# A nanobody against a Bacteroidota response regulator

The binder covers a mostly helical patch on a response regulator from Bacteroidota, where nonpolar side chains lie among lysines and acidic residues.

Target sequence: MNENNFPNILIAEDVESNFLYLKAVLSKLNATVFWAKNGLEAVAICNPENAIDLVLMDLQMPEMNGYEATLALKKKYPELPIIAQTAFAMSDDREKAMDVGCDDYLAKPIKSKDLLFVVGKFIKF

Starting nanobody (VHH): QVQLVESGGGLVQVGGSLRLSCVVSGSIPSIYAMGWYRQAPGKRREMVADIISEGYIEYAGSVKGRFTISRDNAKKTSYLQMNNVKPEDTGVYYCRLHGKNSYWGQGTQVTVSS

The two are predicted to dock like this:
Amino acid sequence: MNENNFPNILIAEDVESNFLYLKAVLSKLNATVFWAKNGLEAVAICNPENAIDLVLMDLQMPEMNGYEATLALKKKYPELPIIAQTAFAMSDDREKAMDVGCDDYLAKPIKSKDLLFVVGKFIKF
Amino acid sequence: QVQLVESGGGLVQVGGSLRLSCVVSGSIPSIYAMGWYRQAPGKRREMVADIISEGYIEYAGSVKGRFTISRDNAKKTSYLQMNNVKPEDTGVYYCRLHGKNSYWGQGTQVTVSS
């Protein structure tokens, strides 16, 4: 029985100010928030002990780490919701996100209402 | 719409080497991973090696240090270099391409003889 089981949400984001903004918005869900600064950290943090329920994956980290991390995570955890964070102006980023198996995406700049709505599709709160 | 063709399988002596190739054709996604899996008789198919990029390569513990996966994106080809093979490496080796969807080759038999 787990009456205090809040969602475990991983934010993969290399820019601290962006991470802090997303964390502040998600605080309304009483989520336990994990921070990965690159794709390798994201894969490592998604382990059975942390029991991650959802990943917000910045695909625009300085290399293709977000796309590569999504491929790696979906191989291990096909049902793990991964929501891409992508630049609005780059239409091929949306296609690439779908190609690697992202479940949804959010165009930057991410509005708090949009973040909560998209997360709410995958996490009951 | 994606086809994978493995080659390079066959009989190899214990301690020997073998190189498997997998050529991919068709409607290939822009970003994808390549992998090699194997199935021994009476056993489940298991991951042997997987490559997304030079920074994202994974090996099964039983083959680490002996097998090397690589890919040539221009040729749409993945390679599995099998060195110092053991009897336990006997099985059908399958190439996999994965992203949103998974595609498999028909497999190539590797038999390690003592």
């Amino acid at each position: 029985m787990n009456e205090n089981n809040f969602p475990n949400i991983l934010i993969a984001e290399d820019v601290e100010s962006n991470f802090l903004y997303l964390k502040a918005v998600l605080s309304k869900l009483n989520a336990t928030v994990f921070w990965a600064k690159n794709g390798l950290e994201a894969v490592a943090i998604c382990n059975p002990e942390n029991a991650i329920d959802l990943v917000l994956m910045d695909l625009q980290m300085p290399e293709m780490n977000g796309y590569e991390a999504t491929l790696a995570l979906k191989k291990k955890y096909p049902e793990l919701p991964i929501i891409a964070q992508t630049a609005f102006a780059m239409s091929d980023d949306r296609e690439k996100a779908m190609d690697v198996g992202c479940d949804d995406y959010l165009a930057k700049p991410i509005k708090s209402k949009d973040l909560l709505f998209v997360v709410g599709k995958f996490i009951k709160f | 719409q994606v086809q994978l063709v493995e080659s390079g399988g066959g009989l190899v002596q214990v301690g020997g080497s073998l190189r498997l190739s997998c050529v991919v054709s068709g409607s290939i996604p822009s970003i994808y991973a390549m992998g090699w899996y194997r199935q021994a008789p009476g056993k489940r198919r298991e991951m042997v090696a997987d490559i997304i990029s030079e920074g994202y390569i994974e090996y099964a513990g039983s083959v680490k240090g002996r097998f090397t996966i690589s890919r040539d994106n221009a040729k749409k080809t993945s390679y599995l270099q099998m060195n110092n093979v053991k009897p336990e490496d006997t099985g059908v080796y399958y190439c996999r391409l994965h992203g949103k969807n998974s595609y498999w080759g028909q497999g190539t038999q590797v038999t390690v003889s003592s």

Residues are numbered sequentially along each chain, not by an antibody scheme. All structures and binding outcomes here come from computation, not experiment. Each design is compared with the working design, the best so far, and every substitution is in the binder.

## CDR2 and the flanking loops

The first design makes Y56->N in CDR2, where the tyrosine has no consistent contact with the target. This is predicted to be very harmful. The variant has no reliable pose, and the starting contacts do not explain why the ring matters.

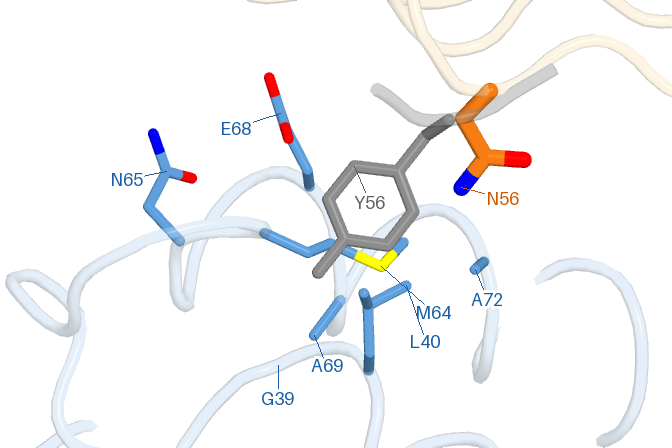
Y56->N near target L40, M64, E68 and A72, with the old side chain gray, the new one orange and target residues blue. Only one of the repeated predictions is pictured each time, with dashes for its possible hydrogen bonds; the text goes by what most predictions agree on, which may be fewer bonds.

Next come P29->L in CDR1 with D50->K and I52->V in CDR2. P29 rests on target D99, D50 forms a salt bridge with target K75, and I52 packs against target E68, L71 and A72. The combination is predicted to be very harmful, leaving no dependable pose. A lysine facing K75 could turn attraction into repulsion, though any of the three substitutions may contribute.

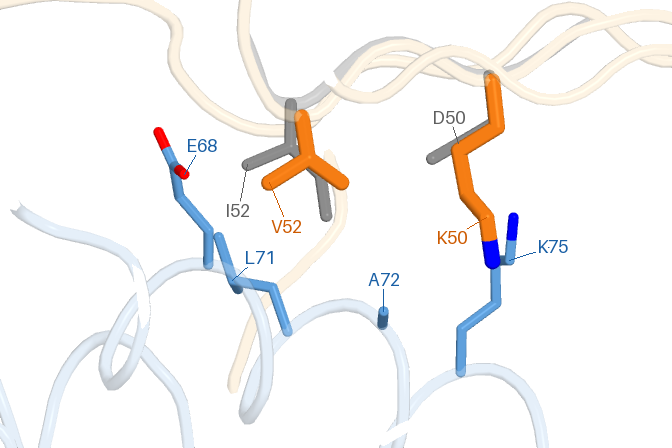
I52->V and D50->K, overlaid on the earlier pose, with target E68, L71, A72 and K75.

I52->F alone enlarges the side chain lying against target E68, L71 and A72. It is predicted to be strongly harmful, and the binder cannot be placed with confidence. The site may be too tight for a rigid ring.

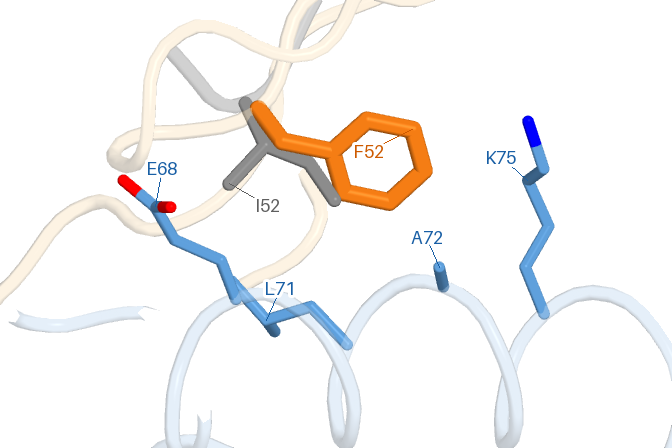
I52->F, overlaid on the earlier pose, with target E68, L71, A72 and K75.

Another design combines S30->R (CDR1), E58->F (CDR2) and K100->R (CDR3). S30 and the backbone of K100 hydrogen-bond to target D99, while E58 pairs with target K75. The set is predicted to be very harmful and yields no convincing pose. Losing the salt bridge is one possible cause, but it is not isolated.

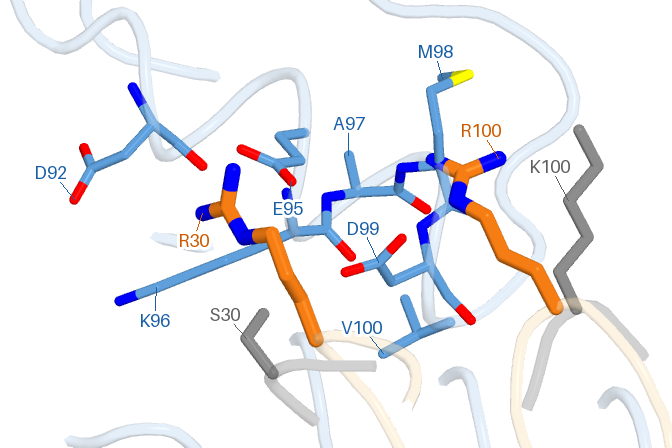
K100->R and S30->R, overlaid on the earlier pose, near target K96, M98 and D99.

## The base of CDR3 and the helical face

R96->L replaces a CDR3 arginine that only grazes target K75. The substitution is predicted to be helpful and enters the working design. L96 makes no lasting target contact, so the gain may come from removing a positive charge near the lysine.

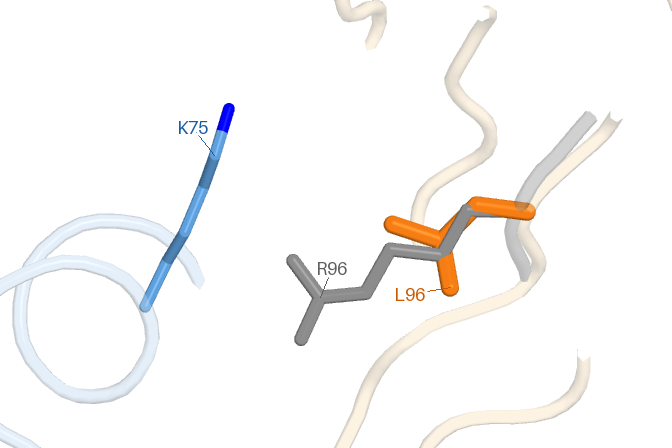
R96->L beside target K75.

S30->E, S53->K and Y56->S follow together. Binder S30 and S53 hydrogen-bond to target D99 and E68 respectively, and in the current model Y56 lies against target L40, M64 and A72. The design is predicted to be very harmful, with no trustworthy pose. An acid beside D99 and the loss of the tyrosine's packing are both plausible liabilities.

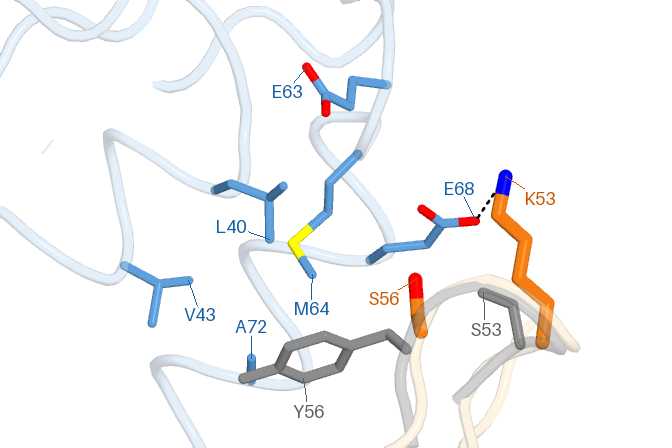
Y56->S and S53->K with target L40, M64, E68 and A72.

P29->H changes only the proline resting on target D99. This too is predicted to be strongly harmful, and no clear pose emerges. Proline restricts the backbone, so it may hold CDR1 in a suitable shape.

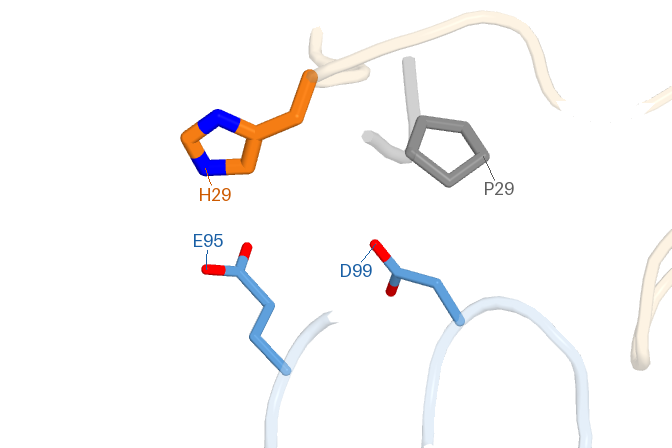
P29->H, overlaid on the earlier pose, with target E95 and D99.

G99->L adds a side chain in CDR3, where the glycine brushes target L71, D99 and V100. It is predicted to be harmful. The leucine makes only faint contact with L71 and D99, while the hydrogen bonds from binder S30 and S53 disappear. Its bulk may shift the binder without adding useful packing.

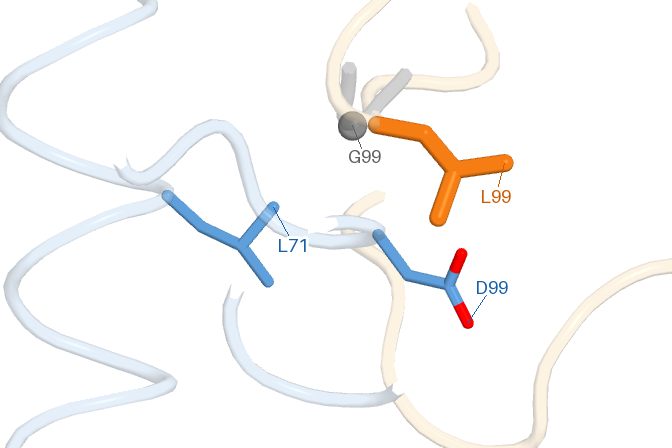
G99->L with target L71 and D99.

I52->F returns, now alongside L96, with the isoleucine still against target E68, L71 and A72. Again it is predicted to be very harmful, with no reliable pose. The repeat supports the idea that this site has limited room.

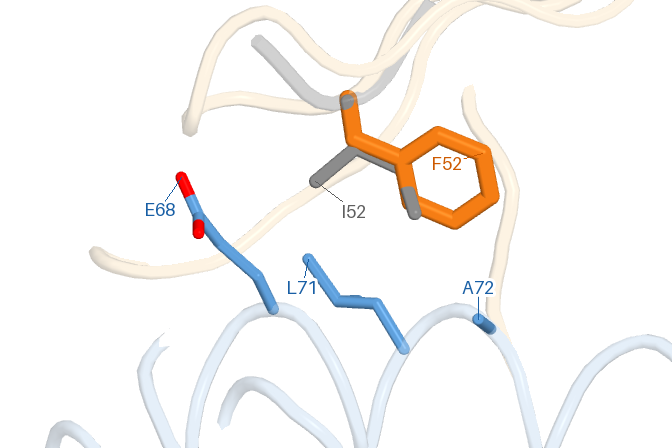
I52->F, overlaid on the earlier pose, with target E68, L71 and A72.

E58->Y replaces the glutamate paired with target K75. On its own, it is predicted to be strongly harmful and leaves the pose unresolved. Both designs with an aromatic here fare poorly, suggesting that the negative charge matters.

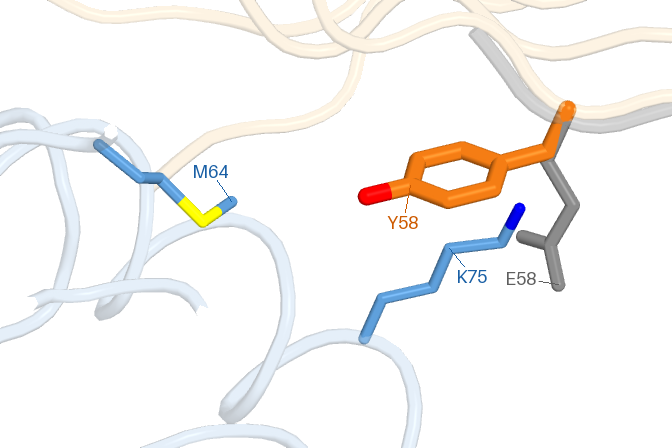
E58->Y, overlaid on the earlier pose, with target M64 and K75.

## The edges of the patch and the target's lysines

The next design makes G55->I in CDR2 with G99->T and K100->R in CDR3. G55 has no regular target contact, and G99 skims target L71, D99 and V100. K100 rests on target D99 and shares a backbone hydrogen bond with it. Together the substitutions are predicted to be helpful, and all three are carried forward.

I55 packs against target L40, E63 and M64, while T99 remains a marginal contact. R100 keeps the backbone bond, lies along target M98, D99 and G101, and hydrogen-bonds to the M98 backbone. Binder Y56 gains packing on target V43 and a hydrogen bond to target K76, which also forms a salt bridge with binder E58. The wider interface probably outweighs the loss of the S30 and S53 hydrogen bonds, although no single substitution can take the credit.

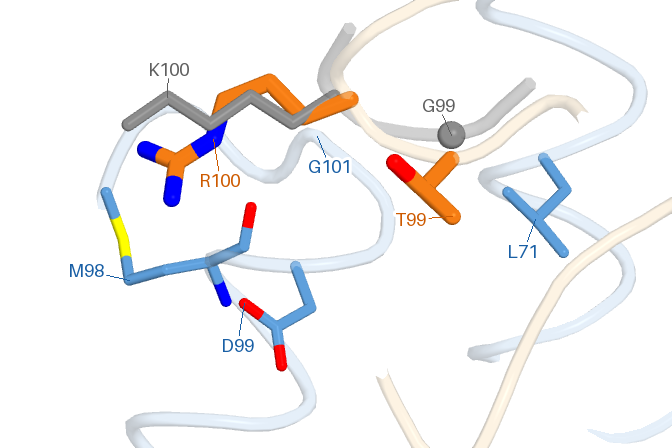
K100->R and G99->T with target L71, M98, D99 and G101.

P29->L is now tried alone, replacing the proline on target D99. It is predicted to be very harmful. The leucine sits against target E95 and K96 instead. Binder I31 loses its packing on target Y67, K96 and V100, and binder Y32 takes over at Y67 and V100. This rearrangement fits a role for proline in positioning CDR1.

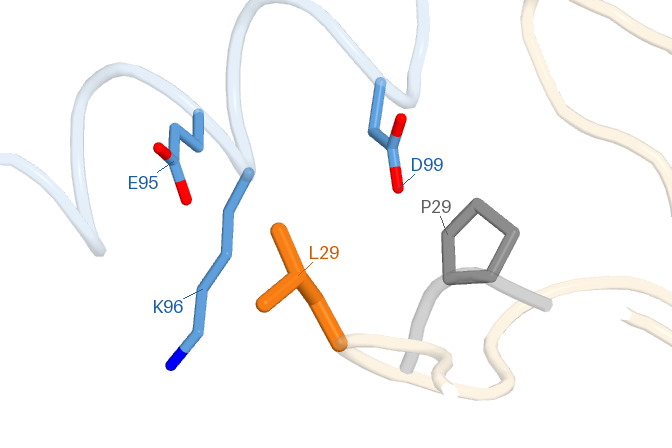
P29->L with target E95, K96 and D99.

H98->F changes a CDR3 histidine that leans on target K75. The substitution is predicted to be helpful and joins the working design. F98 packs against target L71, K74 and K75, and framework residue Y37 of the binder gains a hydrogen bond to K75. The nonpolar ring probably suits the leucine and the hydrocarbon stems of the lysines.

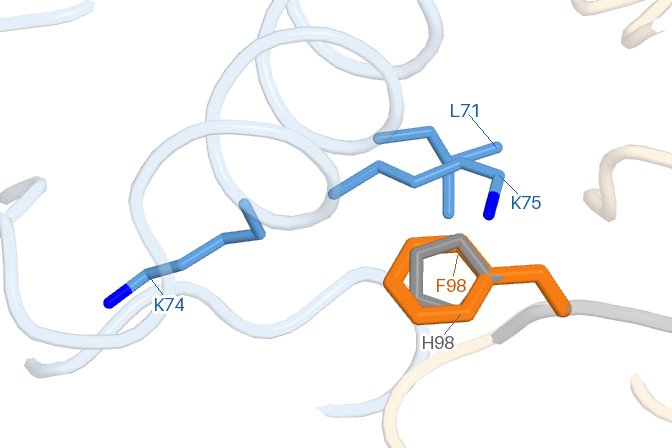
H98->F with target L71, K74 and K75.

## CDR1 and the aromatic contacts

S30->F, I31->F and Y56->H are made together. S30 now just grazes target K96, and I31 packs on target Y67, K96 and V100. Y56 covers target L40, V43, M64 and A72 and hydrogen-bonds to K76. The design is predicted to be harmful. F30 packs on K96 and F31 keeps the isoleucine's partners, but H56 retains only M64 and A72. Binder S53 and R100 also lose packing on target E68 and M98 respectively. The smaller ring's shorter reach is a likely contributor.

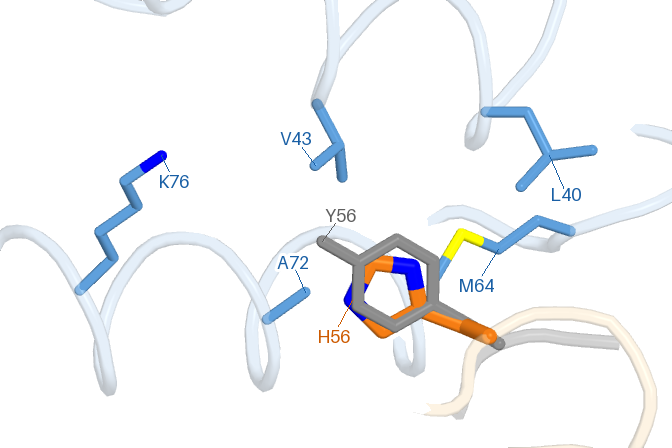
Y56->H with target L40, V43, M64, A72 and K76.

P29->A, S30->R and Y56->R replace the proline on target D99, the serine near target K96, and the tyrosine spanning target L40 to K76. They are predicted to be very harmful, and no credible pose results. Both arginines would bring positive charge near target lysines, and the proline's constraint is gone, so several causes are possible.

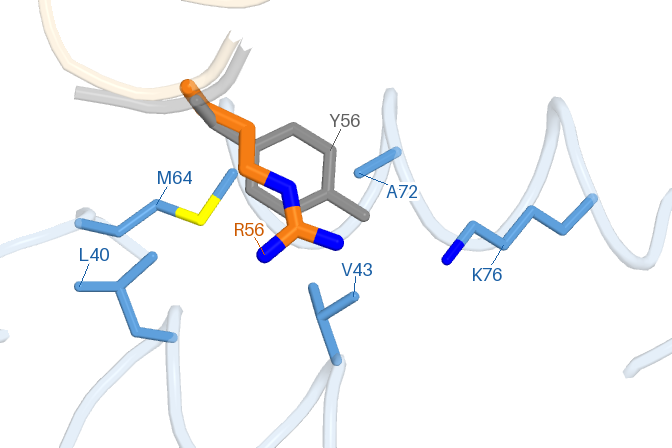
Y56->R, overlaid on the earlier pose, with target L40, V43, M64, A72 and K76.

Another design makes S53->R, I55->S and F98->Y. S53 rests on target E68, I55 on target L40, E63 and M64, and F98 on target L71, K74 and K75. The combination is predicted to be strongly harmful. R53 forms a salt bridge with E68 and hydrogen-bonds to the E63 backbone, but S55 has no stable contact and Y98 loses K74. The new polar bonds apparently fail to repay the lost packing.

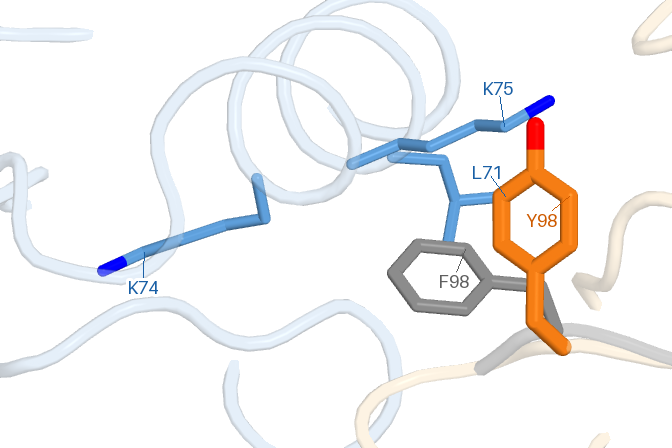
F98->Y with target L71, K74 and K75.

P29->S puts a small polar residue in place of the proline on target D99. It is predicted to be very harmful, even though the serine still touches D99 and adds a hydrogen bond to it. Contacts do not explain this, but a looser loop would fit all the replacements tried here.

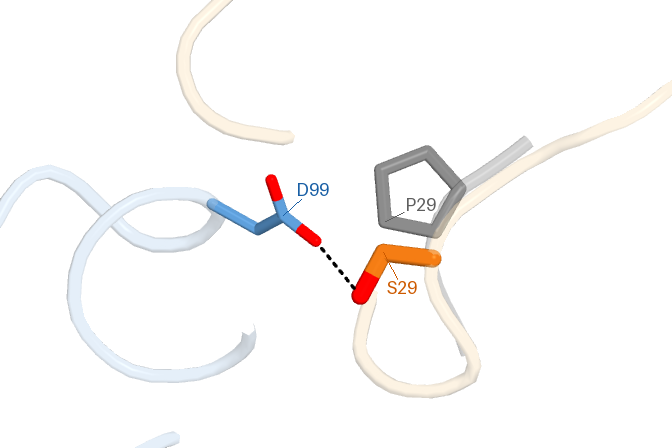
P29->S with target D99.

## The complete interface

The best design carries G55->I, R96->L, H98->F, G99->T and K100->R. It is predicted to bind far better than the start, with moderate confidence in the modelled interface.

Final sequence: QVQLVESGGGLVQVGGSLRLSCVVSGSIPSIYAMGWYRQAPGKRREMVADIISEIYIEYAGSVKGRFTISRDNAKKTSYLQMNNVKPEDTGVYYCLLFTRNSYWGQGTQVTVSS

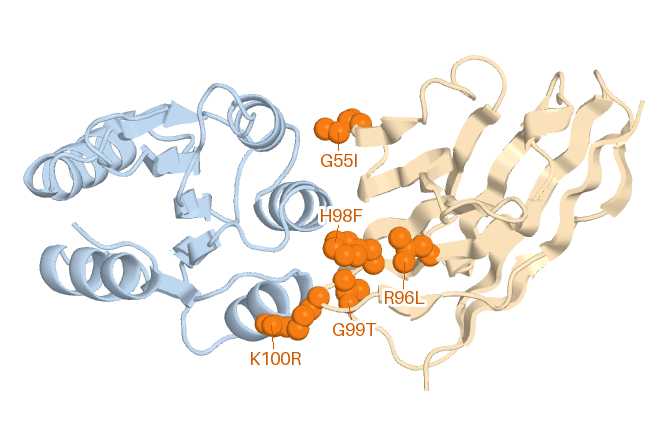
The final complex, with the target pale blue, the binder pale orange and side chains that differ from the start as orange spheres.

## What the target wants

The predictions favor nonpolar packing across the patch. Binder I31 covers target Y67, K96 and V100, I52 sits on target E68 and A72, and F98 lies over target L71, K74 and K75. I55 and Y56 share the surface around target L40 and M64, with the tyrosine also reaching K76.

Around target K75 and K76, they favor acidic partners, as with binder D50 and E58, and leucine over arginine at binder position 96. Near target M98 and D99, the favored design keeps P29 and uses R100 to bond with the target backbone, though the benefits of R100 and I55 are seen only together with T99.

The predictions argue against replacing binder P29 or Y56, placing an aromatic at 52 or 58, and putting leucine at 99. An added hydrogen bond or salt bridge does not appear to compensate for lost packing or loop shape.